# A nanobody against an ArnR1-like winged helix-turn-helix domain

The surface covered by this nanobody is a pair of strands, the loop between them and parts of the neighbouring helices on a bacterial ArnR1-like winged helix-turn-helix domain-containing protein. All structures and binding outcomes here are computational estimates, and none has been measured.

Target sequence: MPCISSDGSLSAAAKKVMAAMENPIALEAVSASSGLPLYQIRSSVRELVEAGLVAVLGDHYVITEEGRRKLAEQR

Starting nanobody: QVKLQESGGGLVQPGGSLRLSCASSVPVSSLKTTGWYRQAPGKQRELVAGILRNGEKIYADSVKGRFTISRDDAKNTVFLQMNSLTTEDTAVYYCNAVLREGGYLGDYWGQGTQVTVSS

The predicted pose of the binder on its target:
Amino acid sequence: MPCISSDGSLSAAAKKVMAAMENPIALEAVSASSGLPLYQIRSSVRELVEAGLVAVLGDHYVITEEGRRKLAEQR
Amino acid sequence: QVKLQESGGGLVQPGGSLRLSCASSVPVSSLKTTGWYRQAPGKQRELVAGILRNGEKIYADSVKGRFTISRDDAKNTVFLQMNSLTTEDTAVYYCNAVLREGGYLGDYWGQGTQVTVSS
């Protein structure tokens, strides 16, 4: 199941990954804190970066303002 | 190929200011992100500040309120204004850029510029 549905809703995995990225973080640390394997995180993050919900800065990743807004809407 | 050239480093007293520049060989408006990392001797490289294509800015907690990142599209240059410097800011500062190249994200780094804060 993709991280972002056609109606714009976020999967549980996407929410978990984004919640770990409030401050810039390396994907290995996201893997450690979330319990998700790194290859799944890399796939999820690619979708989130393409959607503008996460930004890549060198080797660190961080939730964008749009990502925070989207995450808040999922209540 | 993206080439990045840092300048503006040097020796400065505590409380002083420096402005770093990162000139890009491609339009900075085309870069997905640009930013600054730093590395002190014996430490891991750490993110200092970043700016997204849409203008959103990201700062490490240790520099918030003291450093300002900005981008000048006409000059193809990203700047880091560093105020209220302390000895803890001593490091080599690297410019970084991420560019979408077809289906991939390319990751590019400058050679670095030394900033030394010492009385």
């Amino acid at each position: 199941m993709p991280c972002i549905s056609s109606d714009g809703s976020l999967s549980a995995a996407a929410k978990k990954v984004m919640a770990a990225m409030e401050n810039p973080i390396a994907l290995e640390a996201v893997s450690a804190s979330s319990g998700l394997p790194l290859y799944q995180i890399r796939s999820s993050v690619r979708e989130l970066v393409e959607a503008g919900l996460v930004a890549v800065l060198g080797d660190h990743y961080v939730i964008t303002e749009e990502g925070r807004r989207k995450l808040a809407e999922q209540r | 190929q993206v080439k990045l050239q840092e300048s503006g480093g040097g020796l400065v007293q505590p409380g002083g200011s420096l402005r770093l520049s990162c000139a890009s060989s491609v339009p900075v408006s085309s870069l997905k992100t640009t930013g600054w990392y730093r590395q002190a001797p014996g430490k891991q490289r750490e993110l200092v500040a970043g700016i997204l294509r849409n203008g959103e800015k990201i700062y490490a907690d240790s520099v918030k309120g003291r450093f300002t990142i900005s981008r000048d599209d006409a000059k193809n240059t990203v700047f880091l204004q560093m105020n209220s410097l302390t000895t803890e800011d001593t490091a080599v500062y690297y410019c970084n850029a991420v560019l979408r190249e077809g289906g991939y994200l390319g990751d590019y780094w400058g050679q670095g510029t030394q900033v030394t804060v010492s009385s």

Numbering runs sequentially along each chain and follows no antibody scheme.

In the starting model, the binder's Thr33, Tyr37, Leu47 and Ile58 gather around target Leu57. Binder Thr33, Tyr37 and Asn96 hydrogen-bond to the target backbone between Val56 and Asp59. On the flanks, binder Glu56 pairs with target Arg68, and binder Arg100 with target Glu50.

## The CDR3 loop and the CDR2 flank

With G102R installed, the nanobody is predicted to bind about as well as the starting design. Neither glycine nor arginine at this CDR3 position keeps a contact with the target. The salt bridge from binder Glu56 to target Arg68 disappears from the model at no evident cost. The mutation is not kept.

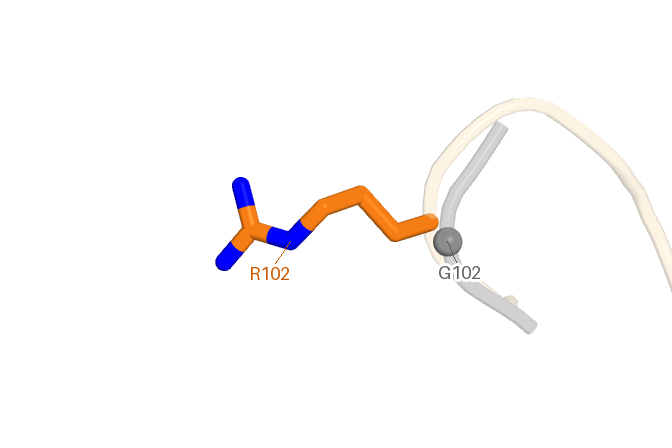
G102R, with no target residue near enough to draw; close-ups show the old side chain in gray, the new one in orange and target residues in blue. Throughout, dashed lines are the polar contacts of just the one model drawn; some don't hold up in repeat predictions, and the text doesn't count them.

The prediction for E56N is a large reduction in affinity. Besides pairing with target Arg68, Glu56 in CDR2 lies against target Thr64 and Glu65 and hydrogen-bonds to the latter's backbone, despite their like charges. Asparagine is shorter and neutral, and the mutant cannot be placed reliably on the target. Reach, charge or both probably matter, and glutamate stays.

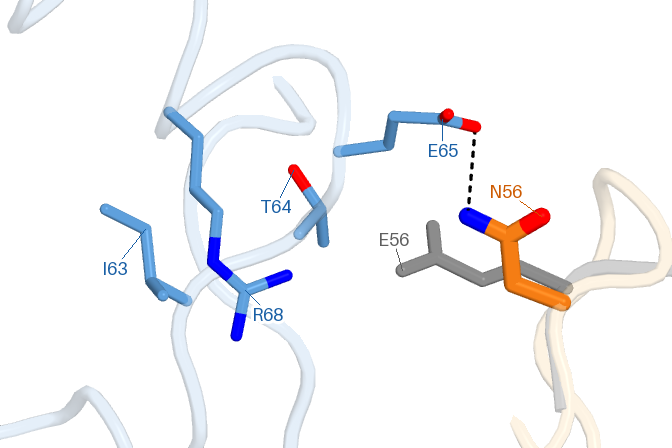
E56N beside target Ile63, Thr64, Glu65 and Arg68.

As a result of Y104E, computed affinity holds roughly level. Neither the aromatic ring nor the acid replacing it in CDR3 engages the target consistently, so the starting design stands.

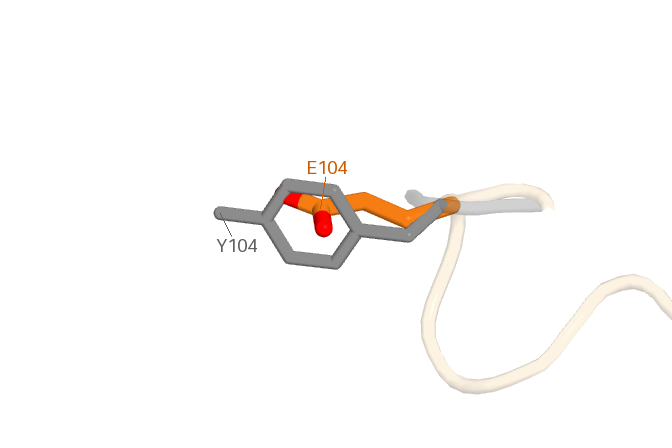
Y104E, with no target residue close enough to show.

Should G106V be made, recognition of the target is expected to continue essentially unaltered. Valine adds bulk to CDR3 but, like glycine, finds no lasting partner. It is not carried forward.

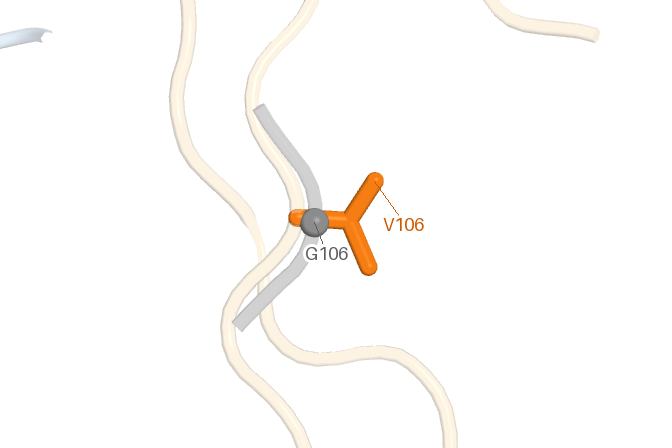
G106V, with no target residue within drawing range.

## CDR1 and CDR2 along the target strands

Mutant T34A, modelled against the target, shows a gain in affinity and becomes the best design so far. This CDR1 residue only grazes target Leu57, whether threonine or alanine. Binder Leu52, however, now rests against Leu57. The smaller side chain may let its neighbours settle differently, which would make the benefit indirect.

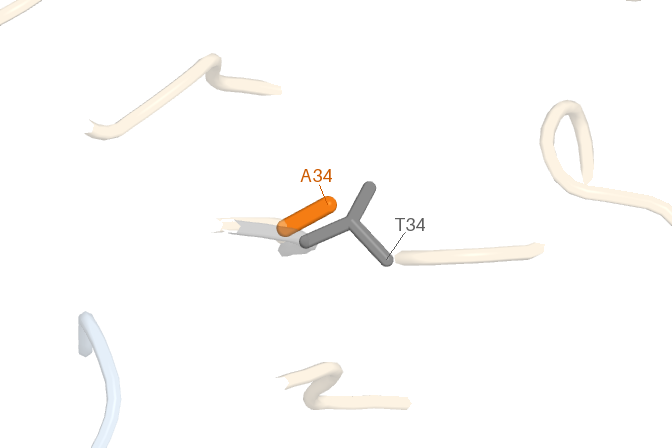
T34A, with no target residue near enough to draw.

Under L52F, added to the T34A design, predicted affinity goes down sharply. Leu52 in CDR2 fits against target Ala55, Leu57 and Thr64, whereas the phenylalanine mutant has no dependable bound arrangement. Both side chains are hydrophobic, so the likely difficulty is the size and rigid shape of the ring. Leucine is retained.

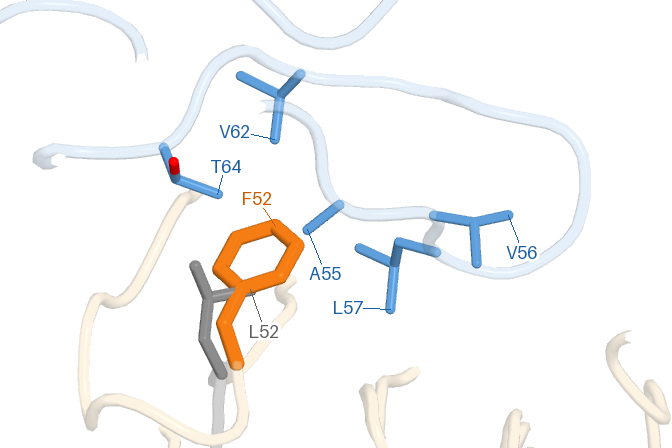
L52F among target Ala55, Val56, Leu57, Val62 and Thr64.

With E56V installed, the nanobody is expected to be a far poorer binder than the best design so far. Glutamate's contacts with target Thr64, Glu65 and Arg68 give way to an uncertain placement, and the mutation is dropped. Polar asparagine and nonpolar valine fare similarly, suggesting a need for a long, acidic side chain. The salt bridge alone may not explain this, since the G102R model loses it without penalty.

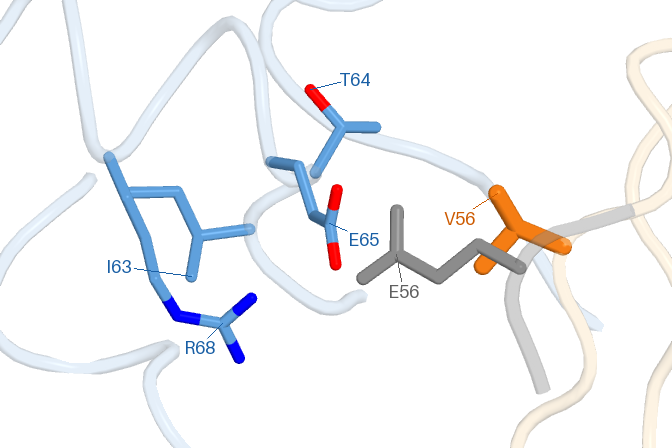
E56V beside target Ile63, Thr64, Glu65 and Arg68.

## The outer positions of CDR3

On the T34A background, Y104E is predicted to be affinity-neutral. Again, neither residue holds on to the target. Elsewhere, binder Asp107 approaches the like-charged target Asp59, and binder Tyr37 loses its hydrogen bond to that side chain, without appreciable effect. T34A alone remains the best design so far.

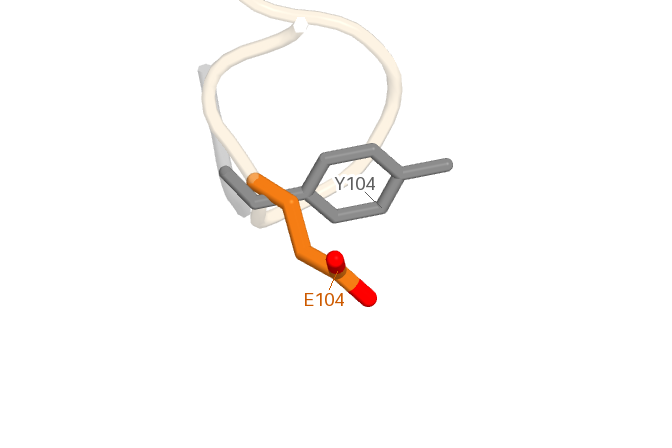
Y104E in this mutant, with no target residue close enough to show.

As a result of L99K/G102R, predicted affinity increases, and both mutations join T34A in the best design so far. Neither position has a persistent target contact before or after, and binder Leu52 loses its packing against target Leu57, so the contacts do not explain the gain. Added positive charge might suit a target surface bearing Glu50 and Asp59. G102R alone is neutral on the starting design, but L99K is never tested alone, so the credit belongs to the pair.

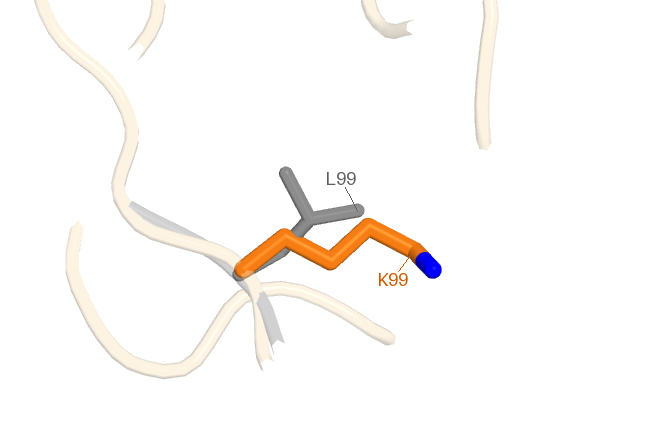
L99K from the L99K/G102R mutant, with no target residue within drawing range.

## Around target Leu57, Glu50 and Gly58

Should G50N be made, modelled recognition of the target deteriorates severely. Gly50 in CDR2 just brushes target Leu57, and with asparagine no convincing complex emerges. Glycine probably leaves room for the target's leucine, or permits a backbone shape that other residues resist. It stays in place.

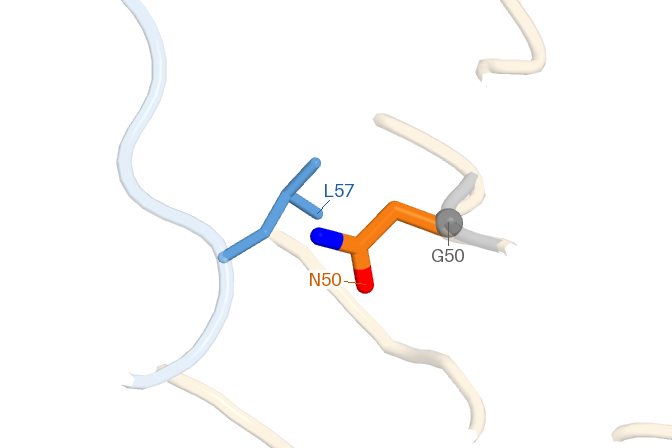
G50N laid onto the earlier design's pose, beside target Leu57.

Mutant R100V, assessed against the target, shows a predicted loss in affinity and is set aside. Arg100 in CDR3 forms a salt bridge with target Glu50, while valine makes no stable contact. Valine has neither the length nor the charge for that pairing, which plausibly accounts for the loss.

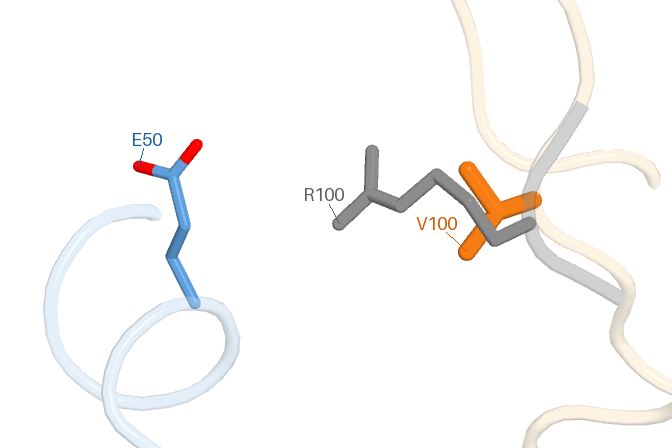
R100V with target Glu50.

Under D107N, computed affinity for the target goes up. Asp107 in CDR3 only skims target Gly58, whereas asparagine hydrogen-bonds to its backbone. An amide can donate a hydrogen bond where a carboxylate cannot, and the change also removes a negative charge near target Asp59. Either effect could help. The gain comes even though binder Thr33 loses its packing against target Leu57, and binder Tyr37 loses hydrogen bonds to the target's Asp59 side chain and His60 backbone. The best design so far is now T34A/L99K/G102R/D107N.

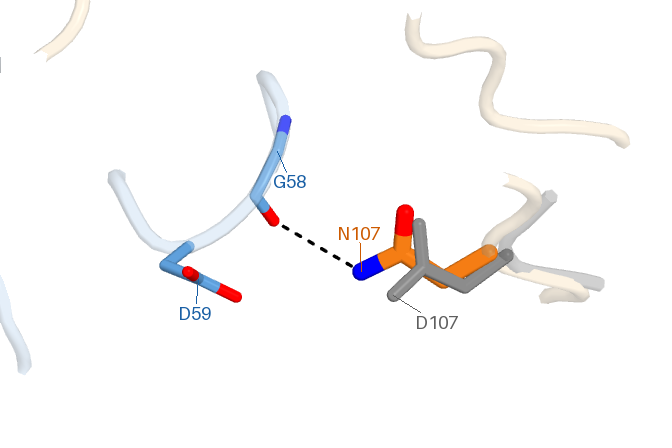
D107N beside target Gly58 and Asp59.

## The strand edge and its neighbours

With T33V installed, the nanobody is predicted to be a much weaker binder. Thr33 in CDR1 leans on target Val56 and hydrogen-bonds to its backbone. Valine has nearly the same shape but no hydroxyl, and it sits against target Leu57 without that bond. New packing of binder Tyr37 against target Leu57, and of binder Glu56 against target Thor64, does not compensate. The hydroxyl appears to be the important feature, and threonine is kept.

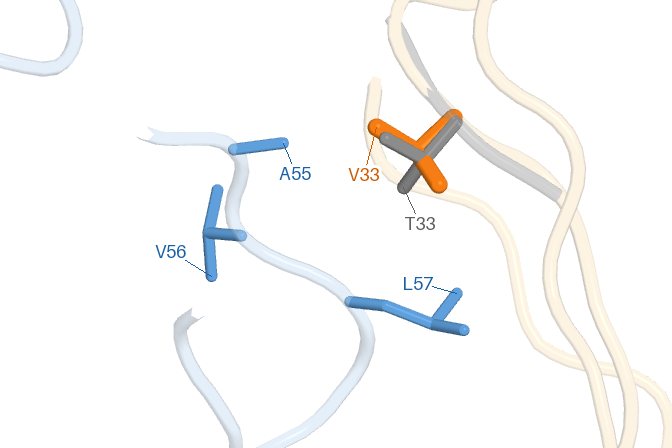
T33V alongside target Ala55, Val56 and Leu57.

The prediction for T33D/G50R is a steep drop in affinity, and neither mutation is adopted. Binder Thr33's bond to target Val56 and binder Gly50's light touch on target Leu57 give way to a poorly defined complex. Aspartate cannot donate a hydrogen bond as threonine does, and arginine may crowd the target strand, but their effects cannot be separated.

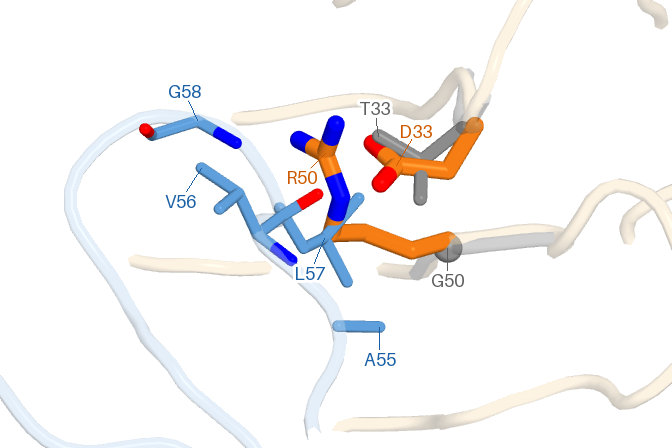
T33D/G50R laid onto the earlier design's pose, with target Ala55, Val56, Leu57 and Gly58.

As a result of G35R, expected affinity decreases greatly. Gly35 in CDR1 makes only glancing contact with target Leu57, and the arginine mutant has no reliable position on the target. There is probably too little room for a long, charged side chain, and glycine remains.

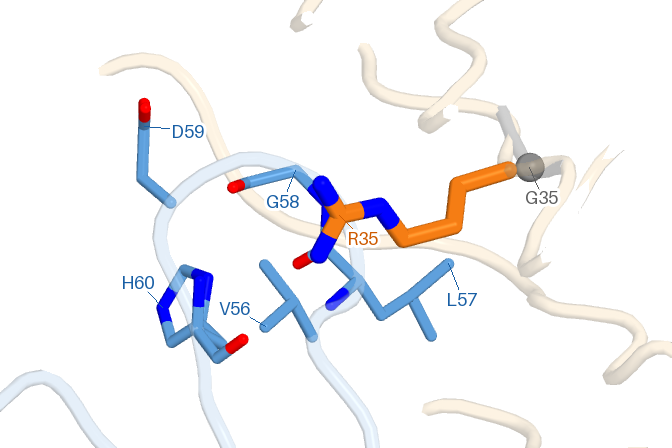
G35R laid onto the earlier design's pose, with target Val56 through His60.

Should G50K/R100F be made, recognition is predicted to fall far below that of the best design so far. Lysine replaces the glycine bordering target Leu57, phenylalanine replaces the partner of target Glu50, and no trustworthy binding geometry is found. Crowding and a lost salt bridge would both agree with the single mutants at these positions, though neither can be singled out here. The pair is discarded.

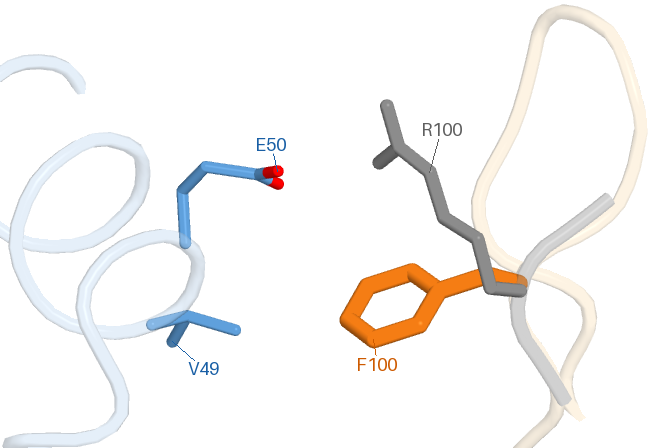
R100F from G50K/R100F, laid onto the earlier design's pose, with target Val49 and Glu50.

## The whole interface

The best design overall is T34A/L99K/G102R/D107N. It is predicted to bind far better than the starting nanobody, with moderate confidence in the modelled interface.

Final sequence: QVKLQESGGGLVQPGGSLRLSCASSVPVSSLKTAGWYRQAPGKQRELVAGILRNGEKIYADSVKGRFTISRDDAKNTVFLQMNSLTTEDTAVYYCNAVKRERGYLGNYWGQGTQVTVSS

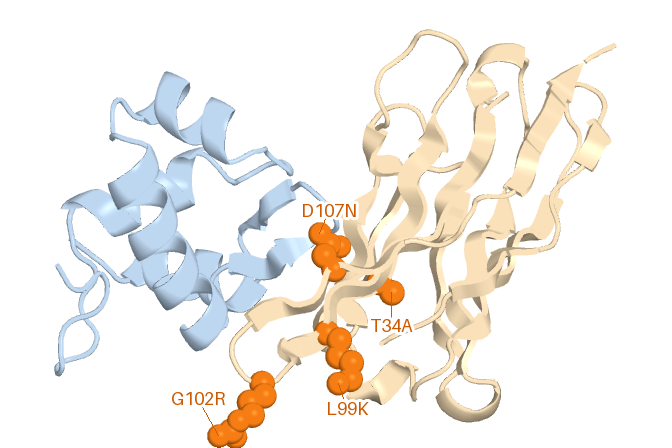
The final complex, with the target in pale blue, the binder in pale orange and side chains that differ from the start as orange spheres.

The predictions favor a binder that hydrogen-bonds to the target backbone from Val56 to Asp59. That means a small hydroxyl-bearing residue, threonine, at binder position 33 and a neutral amide at 107, alongside Tyr37 and Asn96. On the flanks, they favor a long acid at binder position 56, facing target Glu65 and Arg68, and arginine at 100, facing target Glu50. Leucine suits binder position 52, against target Ala55.

In the final model, binder Leu47, Ile58, Val98, Leu105 and Trp109 supply further packing, and binder Arg45 pairs with target Asp59. Like Tyr37 and Asn96, these residues are untested by mutation. Binder Ala34 and the Lys99/Arg102 pair are favored for reasons that direct contacts leave unclear, while positions 104 and 106 tolerate the substitutions tried.

The predictions argue against larger residues in place of binder Gly35 or Gly50, a phenyl ring at 52, short neutral side chains at 56 or 100, and trading the hydroxyl at 33 for hydrophobic contact.